# Tuning a nanobody against a DUF4363 family protein

The target was a DUF4363 family protein from an Acidimicrobiia bacterium.

Target sequence: MSATRLRGLVASTLVVLVLSSCSAARPSWEVWDLTWATAQSAVPSASALVASGESGLCDSGLAQLRSIRSDLVPTPEPLLDETMNDWIETAEAALFACPPINDESYEAAFAELDQLEAAIESLIAGR

Starting nanobody, numbered sequentially along the chain: QVQLQESGGGLVQPGGSLRLSCAASGTDSRIPYMGWYRQAPGKERELVASIIGRRVTKYAESVEGRFTISRDNVKNTLYLQMNSLKPEDTAMYYCRDYMTDSWGQGTQVTVSS

Predicted structure:
Amino acid sequence: MSATRLRGLVASTLVVLVLSSCSAARPSWEVWDLTWATAQSAVPSASALVASGESGLCDSGLAQLRSIRSDLVPTPEPLLDETMNDWIETAEAALFACPPINDESYEAAFAELDQLEAAIESLIAGR
Amino acid sequence: QVQLQESGGGLVQPGGSLRLSCAASGTDSRIPYMGWYRQAPGKERELVASIIGRRVTKYAESVEGRFTISRDNVKNTLYLQMNSLKPEDTAMYYCRDYMTDSWGQGTQVTVSS
């Protein structure tokens, strides 16, 4: 009955190490697609911001994006991670700098988001 | 809280080059919106260059074509490559994180023959 104790301890240690390694596991496409849709809904278009003349959409969008951004990366596909990180950075900055806009850098940031979204959707389609 | 530390300033002759660095610490996240400012003696602080994400850049008209802002997201470090330096570029250079409105202590750039 003495040998069972040593096997139990080794198994418990290995399970802990395996669980620590699983912290880098990638989400499924099914789960991640929902998070991505939520992130996209947080970012109003440049034309909607011009039409509204208000920063409230940007403030609420920034708060929403920040609540989920840790779930956007890692993505299901390693090739998507850098583009997703670029989208997150650009979106946060655009939403932060988004008063009624008179700054060409802000407009350029939303144009860049459109291009990054197209690249992301192309990679998603090729799955 | 984000901490910013500039380096790479110094004395250089006209036409020379310097590369400024701004190391960010106190966060594991990439910093989405950063910039370089400068202040010459007796003048107001002015924007030199800013960057949103990786590619959305803006430059002061006086430095466009000579200076290049860039960043290393792995090191969380902002750069300013300054080429074709002129005496008018002499100033204290500051790094800024727009998201937290944090500033570094500055690094002196002196362009003198």

Every structure here was predicted and every binding outcome inferred from those predictions, with nothing measured.

## CDR1 and CDR2 against the target helices

The first mutant, Y33→R in the binder's CDR1, ranked far lower than the starting design. Y33 had rested on target A93, and with arginine there the nanobody could not be placed reliably. An alanine offers a small nonpolar surface, which probably suited an aromatic ring better than a flexible, charged chain.

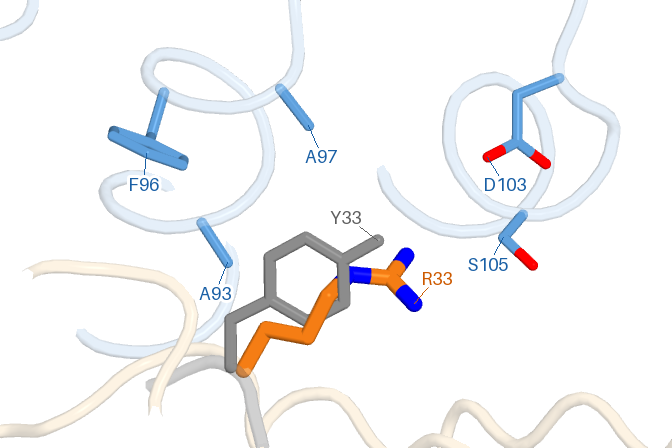
Y33→R overlaid on the earlier pose, with the old side chain in gray, the new one in orange, and target residues including A93, F96 and A97 in blue. Each close-up shows one of several predicted models, with close polar atoms joined by dashes; the text follows the consensus of the predictions, so the two can differ.

With V56→F in CDR2, predicted affinity fell sharply. The valine had fitted against target A108, A109 and E112, whereas the mutant had no dependable binding geometry. A phenyl ring may have been too large for a position so close to the helix.

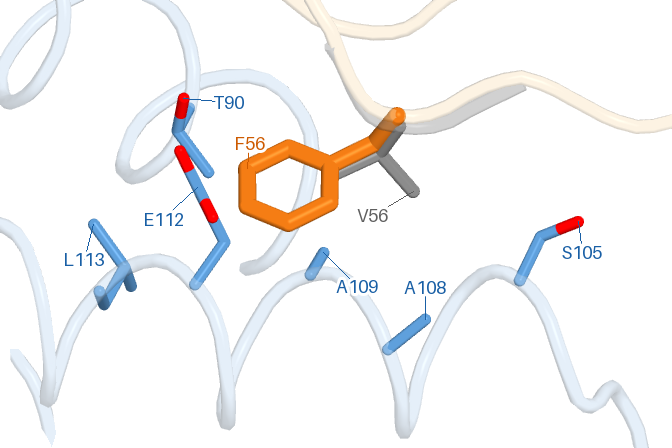
V56→F overlaid on the earlier pose, near target A108, A109 and E112.

The CDR1 pair R30→K and P32→Y was predicted to be strongly deleterious. R30 had formed salt bridges with target E82, D86 and E89, and P32 had leaned on E89. Lysine keeps the charge but offers fewer hydrogen bonds, while tyrosine adds bulk and frees the backbone. No trustworthy complex emerged, and either mutation could have been responsible.

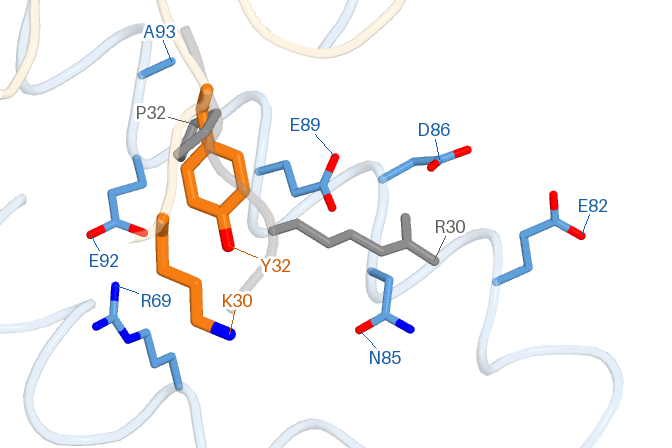
R30→K and P32→Y beside target E82, D86 and E89.

On its own, P32→R made the modelled interaction much weaker. A positive charge next to target E89 might look attractive, yet the mutant had no well-defined placement. Proline's compact ring may have mattered more, by holding the loop in shape.

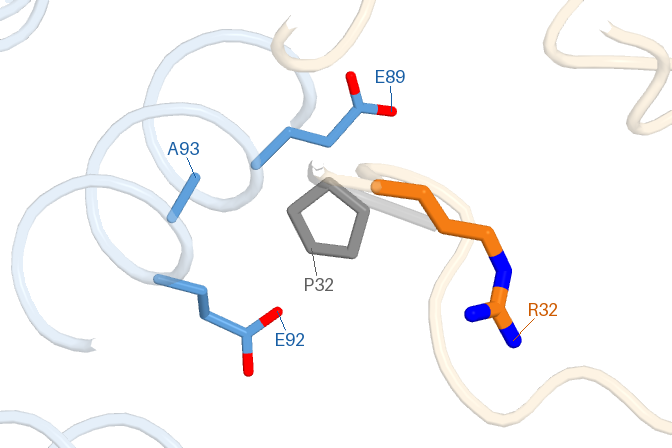
P32→R overlaid on the earlier pose, near target E89, E92 and A93.

Combining I52→Q and R55→I in CDR2 was expected to reduce affinity greatly. I52 had touched target T90, A93, S105 and A109, and R55 had paired with target E112. The mutations put a polar amide on a largely nonpolar patch and removed a complementary charge. The resulting complex was too uncertain to interpret, and the two costs could not be separated.

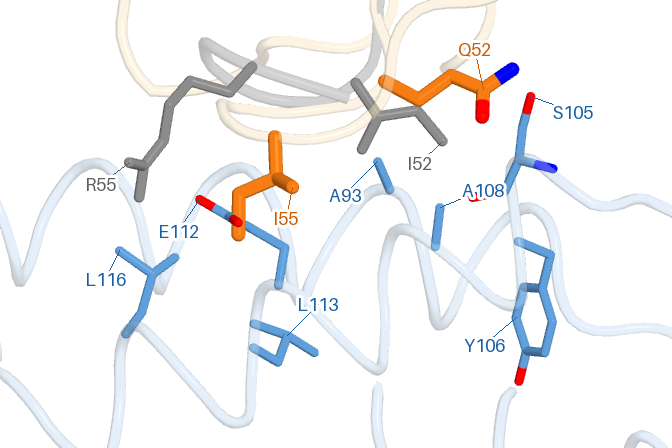
I52→Q and R55→I overlaid on the earlier pose, near target A93, S105 and E112.

Predicted affinity rose with I52→M, and this mutant replaced the starting design as the running best. Of the isoleucine's partners, methionine kept only target A93. Elsewhere, however, binder Y33, R54 and R55 gained packing against target F96, D86 and E112, respectively, while binder R30 lost touch with target N85. An unbranched, flexible side chain may have let its neighbours settle closer.

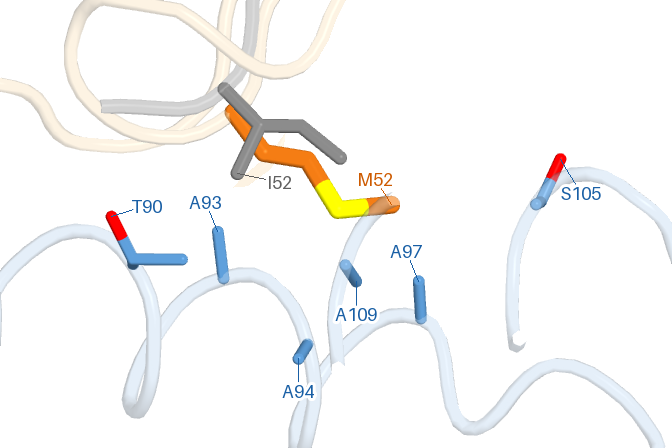
I52→M among target T90, A93, S105 and A109.

## CDR2 and CDR3, from the alanine patch to the acidic residues

Reverting M52→I together with Y98→I in CDR3 weakened the modelled interaction. I52 recovered its broader contacts and binder R30 again met target N85, while binder position 98 only grazed target F96 with either residue. The reversion was the likelier cause, although this pair did not isolate it.

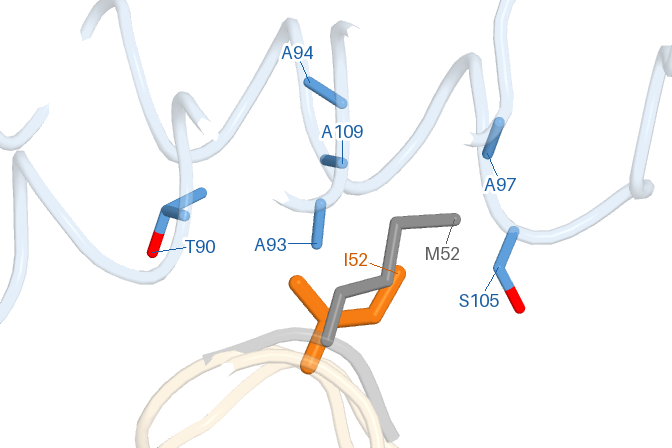
M52→I near target T90, A93, S105 and A109.

The mutant carrying R54→K and T100→R ranked higher and became the running best, with M52 retained. K54 kept the salt bridge to target E82 and still lay against D86, but no longer formed a salt bridge with it. Binder R30 exchanged its salt bridge with target E89 for one with E92. Position 100 in CDR3 made no lasting contact before or after, though its added positive charge might have suited this acidic surface from a distance. Neither mutation could be credited alone.

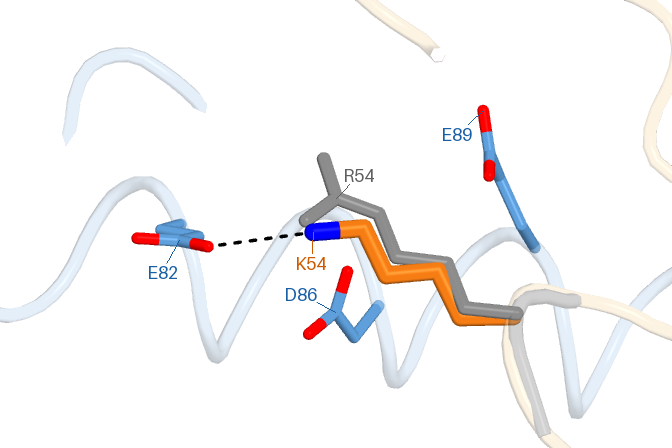
R54→K beside target E82, D86 and E89.

In this background, M52→I alone was predicted to be strongly deleterious. Isoleucine reached target S105 and A109 as well as A93, so touching more residues did not make a better design. The contacts did not explain the loss, but it fitted the idea that a side chain branching next to the backbone sat awkwardly here.

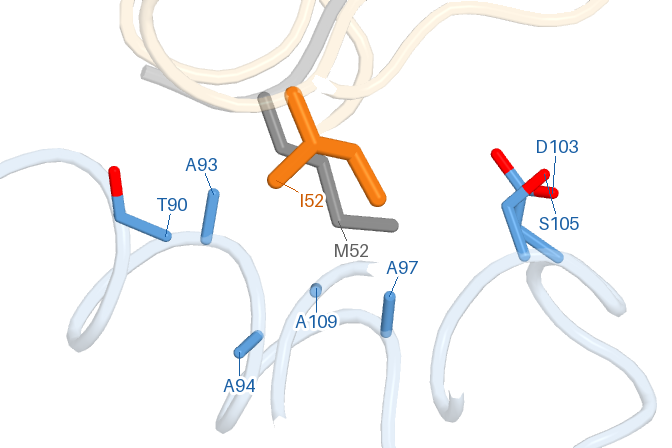
M52→I among target A93, S105 and A109.

## CDR1 and its neighbours around target E89 and A93

Y33→K with M52→L ranked far below the running best. By then Y33 covered target A93, F96 and A97, and M52 shared A93. The mutant found no convincing position on the target. A charge on that nonpolar patch was a plausible cause, though leucine's branched shape may also have contributed.

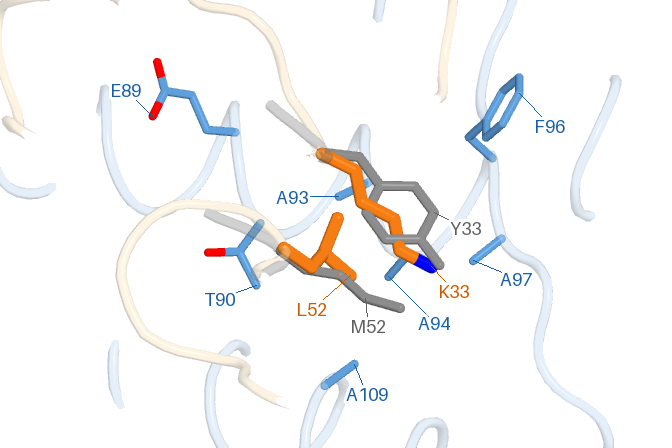
Y33→K and M52→L overlaid on the earlier pose, near target A93, F96 and A97.

Predicted affinity dropped steeply for Y33→M with K58→L, and the bound arrangement became uncertain. Binder K58, originally paired with target D103, only brushed target S105 in the running best. That pointed tentatively to the lost tyrosine, suggesting that nonpolar character alone could not replace its flat ring.

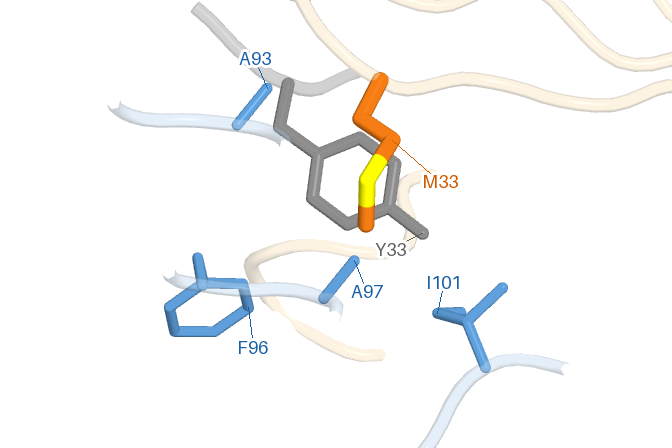
Y33→M against target A93, F96 and A97.

Together, P32→V and K54→R were expected to reduce affinity. Valine extended proline's contact with target E89 to E92 and A93, and R54 restored the salt bridge to target D86, while binder R30 stopped resting on target R69. These mostly added contacts did not account for the decline, and a looser CDR1 was only one possibility.

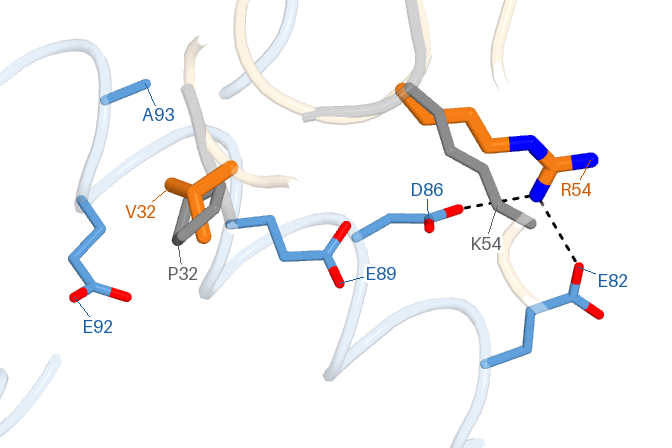
P32→V and K54→R near target E82, D86, E89, E92 and A93.

The modelled interaction became far weaker with R30→G and G53→D, leaving no reliable complex. R30 had bridged to target E92 and lain against target R69 despite their like charges. Binder G53 had skimmed target E89, T90 and A93. Glycine removed the arginine's salt bridge, and aspartate brought bulk and negative charge close to a glutamate, so either could have hurt.

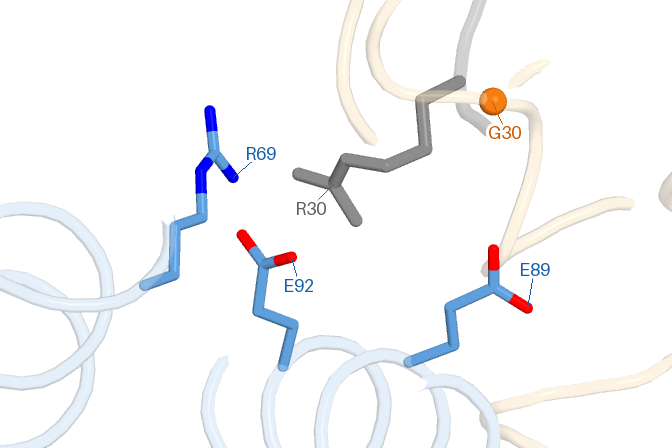
R30→G overlaid on the earlier pose, near target R69, E89 and E92.

The single mutation P32→K ranked far lower. Proline's contact with target E89 gave way to a complex that could not be placed with confidence. As with arginine, a possible charge pair apparently did not make up for losing the small, rigid residue.

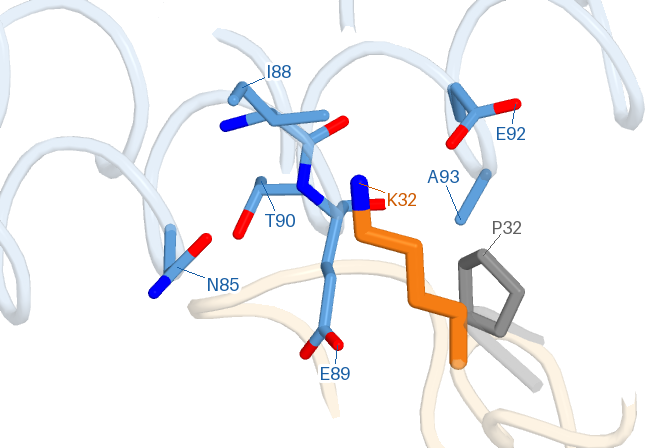
P32→K overlaid on the earlier pose, near target E89, E92 and A93.

## The side chains around target F96

Pairing Y33→D with Y98→W caused a large fall in predicted affinity. Y33 had lain across target A93, F96 and A97, whereas Y98 had scarcely reached F96. The mutant gave no credible binding mode. A short, charged aspartate seemed ill suited to that nonpolar surface, but the larger tryptophan was not tested separately.

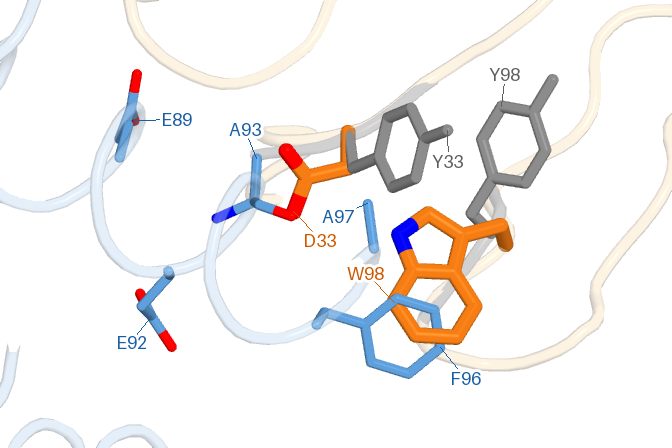
Y33→D and Y98→W overlaid on the earlier pose, near target A93, F96 and A97.

Y98→M was predicted to be neutral, and the running best kept its tyrosine. Both side chains made only glancing contact with target F96, which suggested that the ring at this position contributed little.

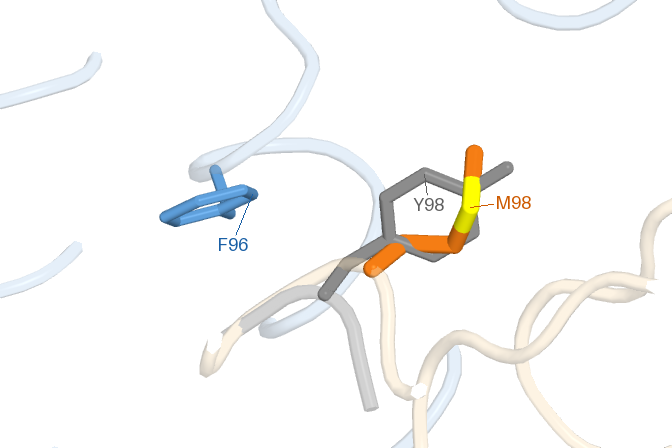
Y98→M beside target F96.

## The interface as a whole

The overall best design carried I52→M, R54→K and T100→R. It ranked far higher than the start, and its interface was predicted with moderate confidence.

Final sequence: QVQLQESGGGLVQPGGSLRLSCAASGTDSRIPYMGWYRQAPGKERELVASIMGKRVTKYAESVEGRFTISRDNVKNTLYLQMNSLKPEDTAMYYCRDYMRDSWGQGTQVTVSS

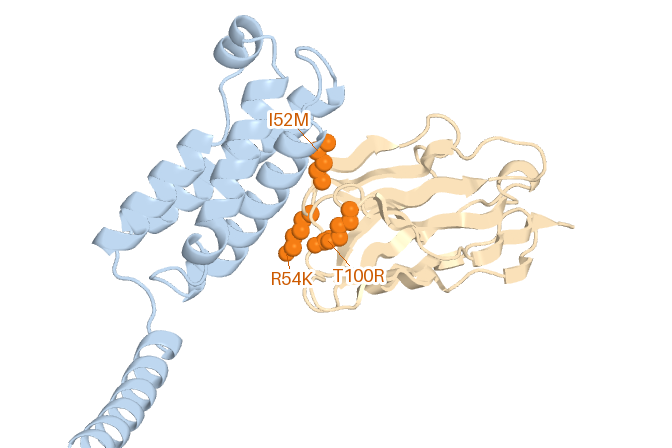
The whole final complex, with the target in pale blue, the binder in pale orange and the side chains that differ from the start as orange spheres.

The predictions favored a binder that covered the target's nonpolar patch with well-fitting side chains: aromatic Y33 over target A93, F96 and A97, flexible M52 on A93, and compact V56 against target A108, A109 and E112. Rigid P32 was preferred beside target E89. Binder M99 also lay against target E92 and F96, although it was never varied.

Around that core, the favored design met the target's acids with positive side chains. Binder R30, K54, R55 and the untested framework residue R71 paired with target E92, E82, E112 and E89, respectively. K54 and R100 were supported only as a pair, and position 98 tolerated methionine.

The predictions argued against replacing P32 even with a complementary charge, putting a charge at position 33, returning to isoleucine at 52, or placing a bulky ring at 56. Less directly, the double mutants cautioned against removing the charges at 30 and 55 or adding an acid at 53.